# Designing a minibinder against a CheX-like protein

Our target is a chemotaxis phosphatase CheX-like domain-containing protein from Geobacteraceae.

Target sequence: MAENPRYHMISRFDLHQRLMHSARNVFNVMADIALEECHEGPGEDQEEWVTALIGFEGSYSGLVVLHCPEPLARRTASSLLRVGEDIAVQDVHDAMGEVVNILGGDIKLLLDGSGKQVHLSVPSVFDGETGFHDEFMMVPETVSLAMSNGDDRLMVGVQIRRGE

Starting binder: KRLSKEERVEAVLKAMGNSEETRELAREVIELIDAGRLDELDAVAERVAPDLQFLLEVIKKIDKEGGKEAIKRALKRFLE

The two are predicted to dock like this:
């Protein structure tokens, strides 16, 4: 509960809800992929990841992270570009960068109510064996959730600190 | 196509941006590498915010792969 305008506090619940709604909306609107929150992310199988990161800085600072199995990332890029899935890796990465940029923008909107600006960085995207899923999940204060359209599952997360 | 150890650290730093807090941590990590004290990262992680804890977990992973020089190059480039 907010006590007065000078003490705008962002709860883990608010972050979780915004992140969940943002992920559902961006995949649905931009790629015609219906996602719902699920209990577990991608399993222990050996799927390659596409990991997209974007940071923010200002009254709040932190990271938004998208960990997407390569097949789902490729399908997303294919849908976004309205072409078949035989597309270059760079096109898959560009699509995931665009997705995480939108997720970051939605988190920024939640956080900008503090009276200070919050500014996004430029997305960084990398794939395969360079994924940091375990490293991301090891951080205790991370707000994260899994989303699924059936057998395809991804993780999204946000790590936040108050700025100065 | 696989990113180098240096490129992996650079990608995380690029996303985190150029805050003074991140720059201070980068300097501290370089100093720990030079002093042979990178095993102290868990203690550092206990006193920094979650996004910086994530960076330290990335650094620990790459250190386990033998990437101390790659880490240092990425951090020095970030500080330039």
């Amino acid at each position: 509960m907010a006590e007065n305008p000078r003490y705008h506090m962002i709860s883990r619940f608010d972050l979780h809800q915004r992140l969940m709604h943002s992920a559902r909306n961006v995949f649905n609107v931009m790629a015609d992929i219906a996602l719902e929150e699920c209990h577990e992310g991608p399993g222990e199988d050996q799927e390659e990841w596409v990991t997209a990161l974007i940071g923010f800085e200002g009254s709040y600072s932190g990271l938004v992270v998208l960990h997407c199995p390569e097949p789902l990332a490729r399908r997303t890029a294919s849908s976004l570009l309205r072409v078949g899935e035989d597309i270059a890796v760079q096109d898959v990465h560009d699509a995931m960068g665009e997705v995480v940029n939108i997720l970051g923008g939605d988190i920024k909107l939640l956080l900008d109510g503090s009276g200070k600006q919050v500014h996004l960085s430029v997305p960084s995207v990398f794939d395969g064996e360079t994924g940091f899923h375990d490293e991301f999940m090891m951080v205790p204060e991370t707000v994260s959730l899994a989303m699924s359209n059936g057998d395809d599952r991804l993780m999204v997360g946000v790590q936040i600190r108050r700025g100065e | 196509k696989r990113l180098s150890k240096e490129e992996r650290v650079e990608a995380v730093l690029k996303a985190m941006g150029n805050s003074e807090e991140t720059r201070e941590l980068a300097r501290e990590v370089i100093e720990l590498i030079d002093a042979g004290r990178l095993d102290e990262l868990d203690a550092v992680a206990e006193r920094v915010a979650p996004d910086l804890q994530f960076l330290l977990e990335v650094i620990k992973k790459i250190d386990k792969e033998g990437g101390k020089e790659a880490i240092k190059r990425a951090l020095k480039r970030f500080l330039e």

Every structure and every effect on binding here comes from a prediction model, not from a laboratory test.

## 1. R2N, S19Y and P50Q

In the starting binder, our reference, loop residue R2 forms a salt bridge with target E129, loop residue S19 hydrogen-bonds to target R161, and P50 in helix 4 rests against target E141 and Q159. By the model's reckoning, the R2N, S19Y, P50Q mutant binds about as well, so the reference stays.

N2 loses the salt bridge, Y19 moves to target E57, and Q50 hydrogen-bonds to the target backbone at P140, E141 and I160. Gains and losses may cancel.

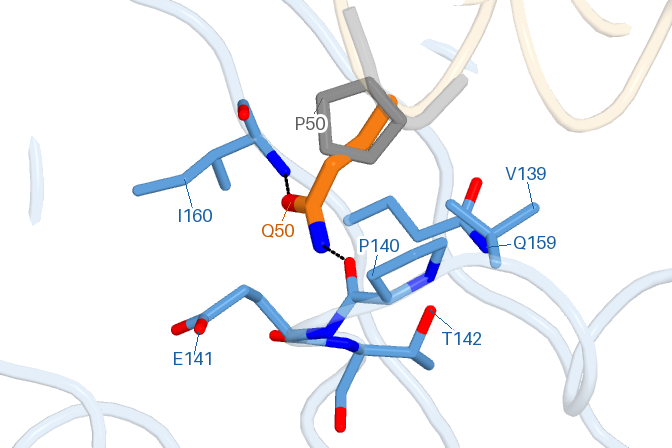
P50Q near target V139, P140, E141, Q159 and I160, with the old side chain gray, the new one orange and target residues blue. Each close-up shows one of several predicted models, with close polar atoms joined by dashes; the text counts only contacts that most of the models share.

## 2. R2K

Now take R2K alone, which changes the partner of target E129 but keeps its positive charge. Given this replacement, the model expects diminished binding.

K2 still touches target E129, but without the salt bridge. Arginine's broader charged group may pair more easily here.

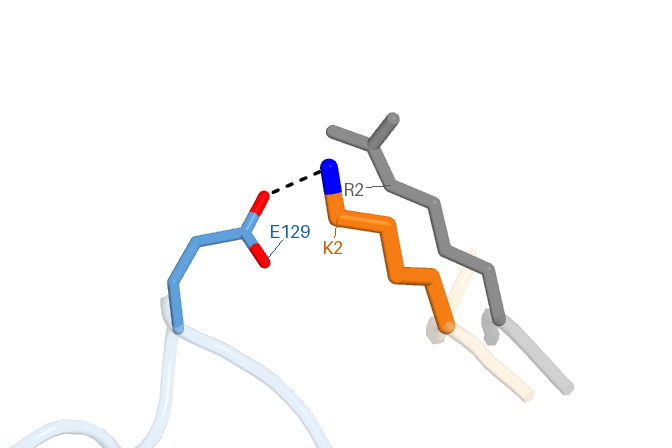
R2K beside target E129.

## 3. V12L, A15L and M16Y

In binder helix 1, V12 touches target F132 and M16 touches target L63. Between them, A15 sits against target L53 while its backbone hydrogen-bonds to target G55 and S121. Together, V12L, A15L and M16Y make predicted binding far weaker.

The model can no longer place the binder reliably. All three side chains grow, so crowding is plausible, though we cannot single one out.

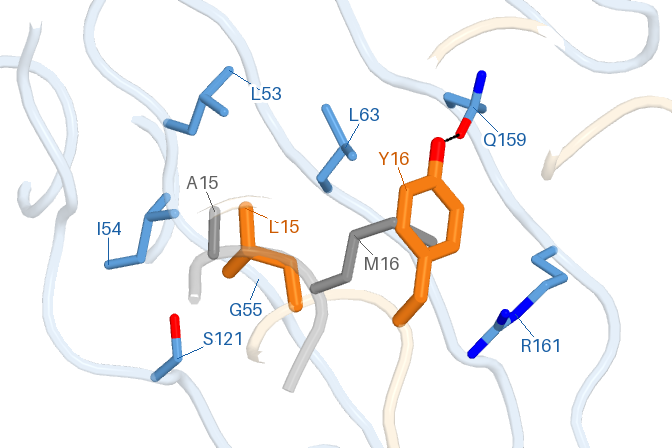
A15L and M16Y near target L53, G55, L63 and S121.

## 4. R8F, A11K and M16N

In the same helix, R8 lies against target T130 and F132, and M16 against target L63. A11 touches target F126 and hydrogen-bonds through its backbone to target S124. Checked in silico, the R8F, A11K, M16N mutant looks like a severe downgrade.

There is no trustworthy arrangement to inspect. Perhaps lysine cannot fit where alanine does, or asparagine is too polar for its neighbour.

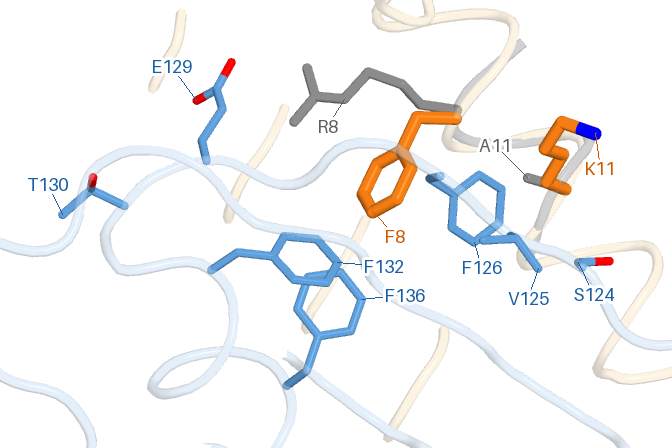
R8F and A11K near target S124, F126, T130 and F132.

## 5. F54Y

F54, in binder helix 4, nestles among target L53, L63, F132, E135 and F136, and F54Y adds just a hydroxyl. According to the structural model, this greatly decreases binding.

The ring keeps its neighbours except target L53, while binder R8 loses target T130 and binder K61 loses target F132. Burying a polar group in this largely hydrophobic pocket is probably costly.

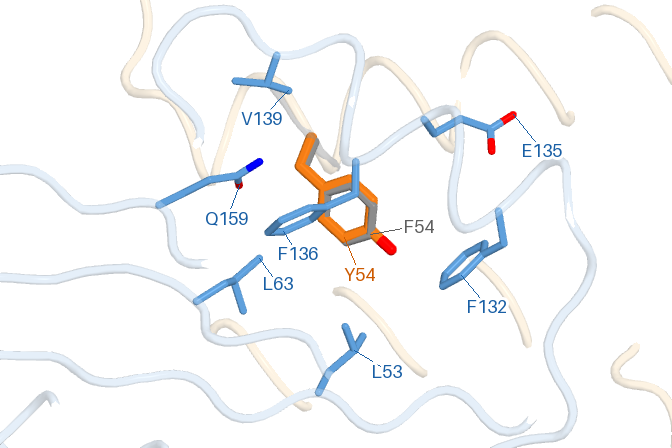
F54Y among target L53, L63, F132, E135 and F136.

## 6. A70S

A70 sits in binder helix 5, with no lasting contact with the target. Under A70S, the interaction is predicted to be disfavoured.

Serine makes no steady contact either, although binder K61 slips off target F132. The contacts do not really explain this result.

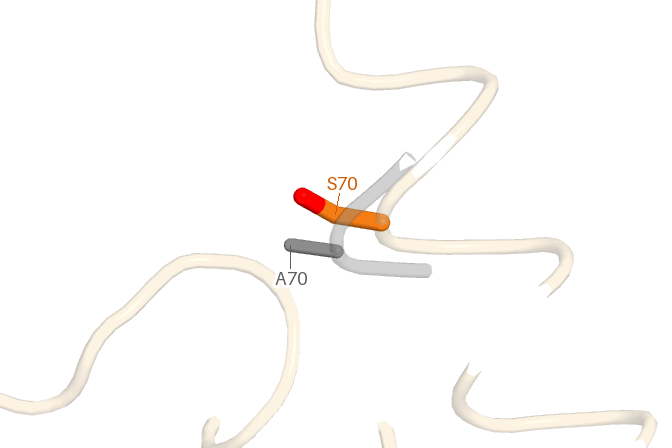
A70S, with no target residue close enough to draw.

## 7. M16W

Back in helix 1, M16W puts a rigid double ring where flexible methionine meets target L63. By the model's reckoning, this mutant is a far weaker binder than the reference.

Its position on the target becomes uncertain, this time from a single replacement. Tryptophan is hydrophobic too, so size or shape is the likely problem.

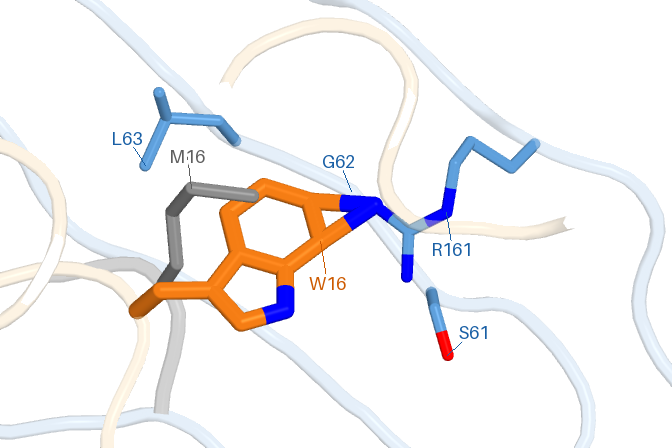
M16W near target S61, G62, L63 and R161.

## 8. D51N

D51, in binder helix 4, touches target G62 and L63 and forms a salt bridge with target R161. D51N keeps the shape and removes the charge. Given this replacement, the model expects improved binding, and the mutant becomes our reference.

Notice that N51 retains only target G62. Elsewhere, binder K14 gains a hydrogen bond to the backbone of target P123 and contact with target S124, and binder P50 reaches target I160. Shedding a partly buried charge may let the binder settle better.

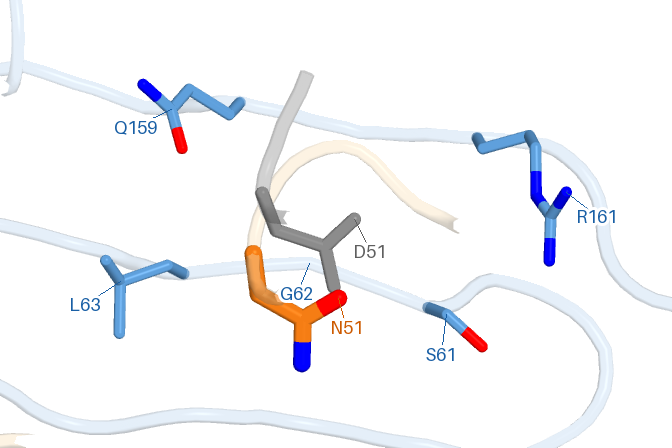
D51N near target G62, L63 and R161.

## 9. P50I

Next door in helix 4, P50 now lies against target Q159, I160 and R161. P50I makes modelled binding much weaker.

Isoleucine keeps those partners and adds target V139, so lost contacts are not the explanation. Proline may help shape the start of the helix, although glutamine is tolerated here within mutant 1. Isoleucine's branching near the backbone could be especially awkward.

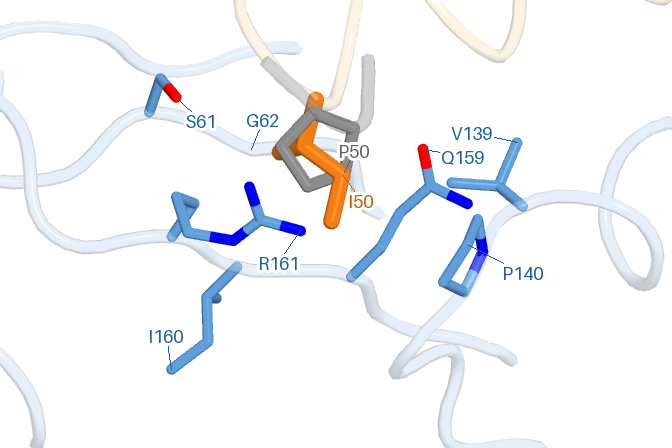
P50I near target V139, Q159, I160 and R161.

## 10. R2K

We meet R2K again, now with N51 in place and loop residue R2 still salt-bridged to target E129. Checked in silico, it looks like a wash, and the reference stays.

K2 has no steady partner, so the value of that salt bridge seems to depend on the rest of the binder.

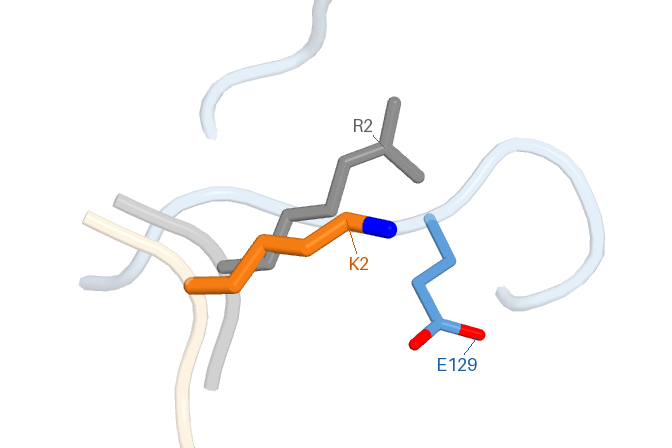
R2K beside target E129.

## 11. K1V, R8M and K61N

At the binder's tip, K1 grazes target D127. R8 in helix 1 touches target F132, and K61 in helix 4 forms a salt bridge with target E135. According to the structural model, combining K1V, R8M and K61N sharply decreases binding.

V1 makes a backbone hydrogen bond to target D127, M8 shifts to target F126, and N61 hydrogen-bonds to target E135. Binder V12 and V58 lose target F132, and binder E57 loses target E135. A looser hold on this target helix may be responsible.

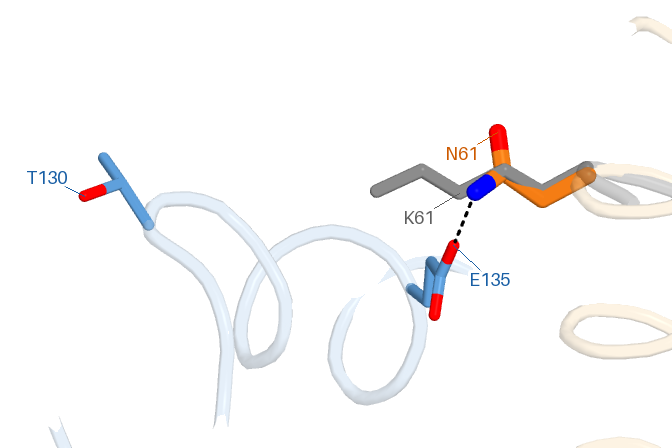
K61N near target T130 and E135.

## 12. R47E, F54Y and E57N

R47 in binder helix 3 only brushes target R161. In helix 4, F54 fills its pocket and E57 touches target E135 and M138. Under R47E, F54Y and E57N together, the interaction is expected to be disfavoured.

E47 has no steady contact, yet Y54 adds target L53, N57 hydrogen-bonds to the backbone of target E135, and binder I62 reaches target F132. The tyrosine hydroxyl is again a suspect, though this mutant does not isolate it.

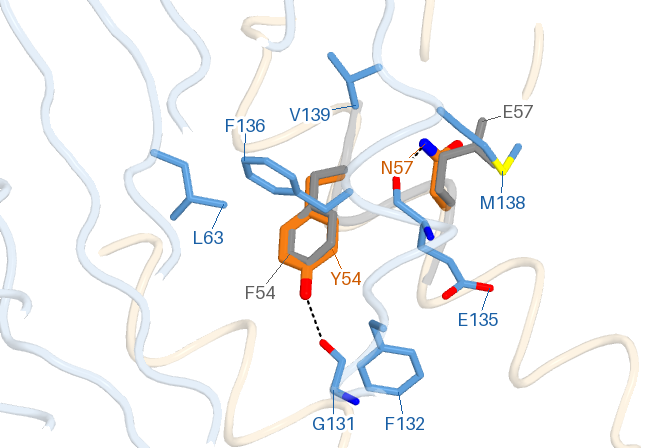
F54Y and E57N near target L63, F132, E135, F136 and M138.

## 13. M16L

M16L offers a shorter, branched side chain where helix 1 touches target L63. By the model's reckoning, this mutant binds more weakly than the reference.

L16 makes no lasting contact. Considering tryptophan as well, we can infer that methionine supplies reach without excess bulk.

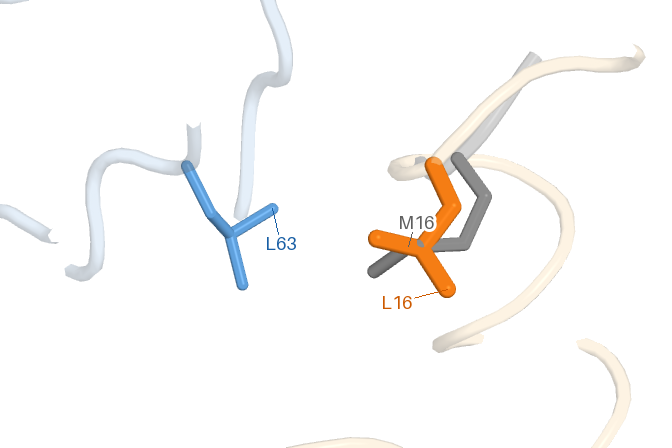
M16L beside target L63.

## 14. R2K, K5P and N51H

Loop residue R2 pairs with target E129, K5 in helix 1 has no steady partner, and N51 in helix 4 touches target G62. Given R2K, K5P and N51H, the model expects improved binding, so all three enter the reference.

H51 spans target S61 and G62, K2 scarcely reaches target E129, and P5 stays off the interface. Histidine may fit better, and proline may steady the start of helix 1. R2K alone brings no predicted gain, but we cannot divide the credit.

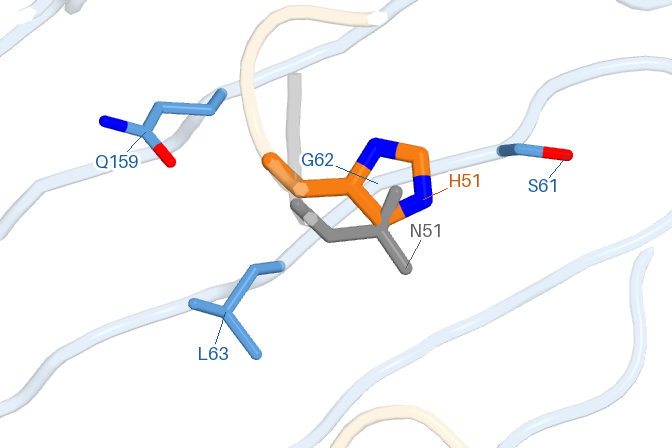
N51H near target S61, G62 and L63.

## 15. A11T, A15N and E21I

In helix 1, A11 meets target S124 and F126, and A15 meets target L53, G55 and S121. E21 in helix 2 forms a salt bridge with target R161. Together, A11T, A15N and E21I make computed binding far weaker.

The model finds no convincing placement. Larger side chains may push apart the backbone hydrogen bonds, and isoleucine cannot form the salt bridge. Either could matter.

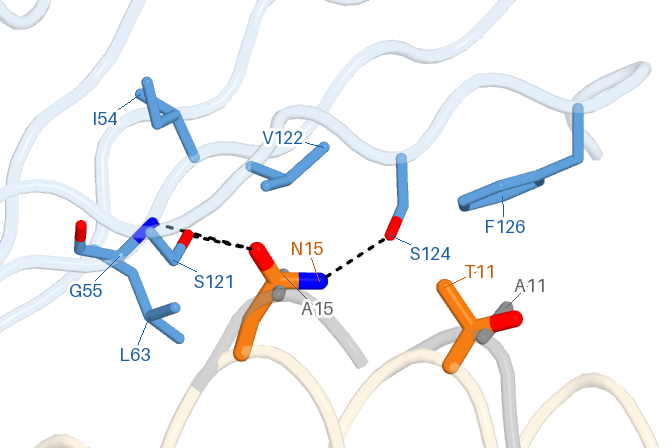
A11T and A15N near target G55, S121, S124 and F126.

## 16. I62S, D63Y and A70S

I62 and D63 in binder helix 4, like A70 in helix 5, have no steady target contact. Checked in silico, the I62S, D63Y, A70S mutant looks like an upgrade, and it becomes the reference.

None of the new side chains engages the target. Binder V12 moves from target F132 to L53, binder P50 loses target E141, and binder E57 loses target E135. The helices may have shifted, but the contacts leave the gain unexplained, and A70S alone is unfavourable in the starting binder.

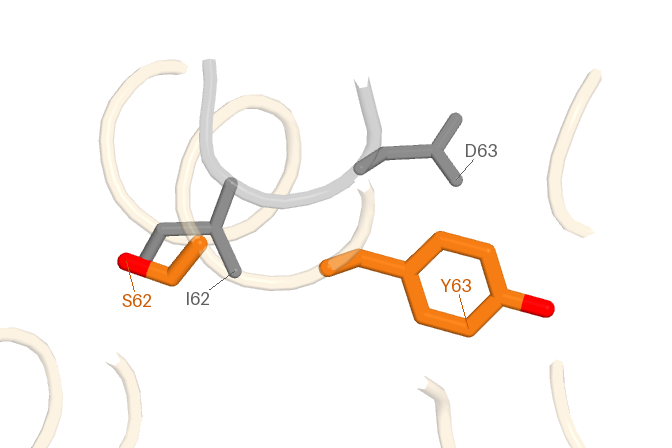
I62S and D63Y, with no target residue close enough to draw.

## What this target wants

Mutant 16 is our best design, predicted to bind far better than the start. It carries R2K, K5P, D51H, I62S, D63Y and A70S.

Final binder: KKLSPEERVEAVLKAMGNSEETRELAREVIELIDAGRLDELDAVAERVAPHLQFLLEVIKKSYKEGGKESIKRALKRFLE

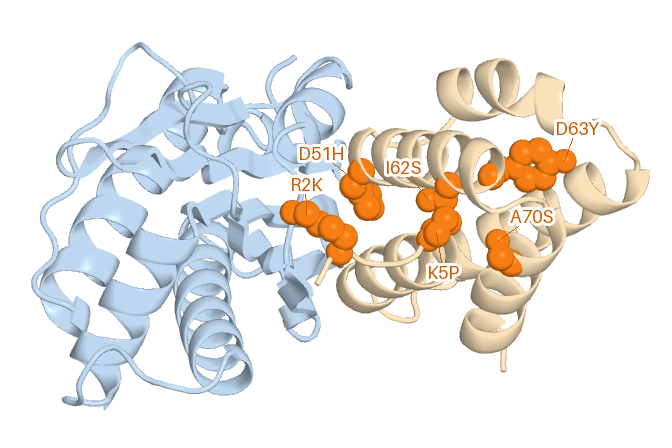
The final complex, with the target pale blue, the binder pale orange and side chains that differ from the start as orange spheres.

The predictions favour a close approach by binder helix 1, with small A11 and A15 against target F126 and L53, and backbone hydrogen bonds to target S124, G55 and S121. Binder K14 adds a bond to the backbone of target P123. Every mutant enlarging those alanines fares badly, though always alongside other replacements. At binder position 16, methionine is preferred to leucine or tryptophan, even though it is not a steady contact in the final complex.

In helix 4, they favour F54 in the pocket lined by target L63, F132 and F136, proline over isoleucine at 50, and asparagine or histidine over aspartate at 51. Salt bridges from binder E21 to target R161 and binder K61 to target E135 persist, though neither is tested alone, while those from positions 2 and 51 can be spared.

The predictions therefore argue against crowding helix 1, adding a hydroxyl to F54, or assuming that more contacts mean a better binder.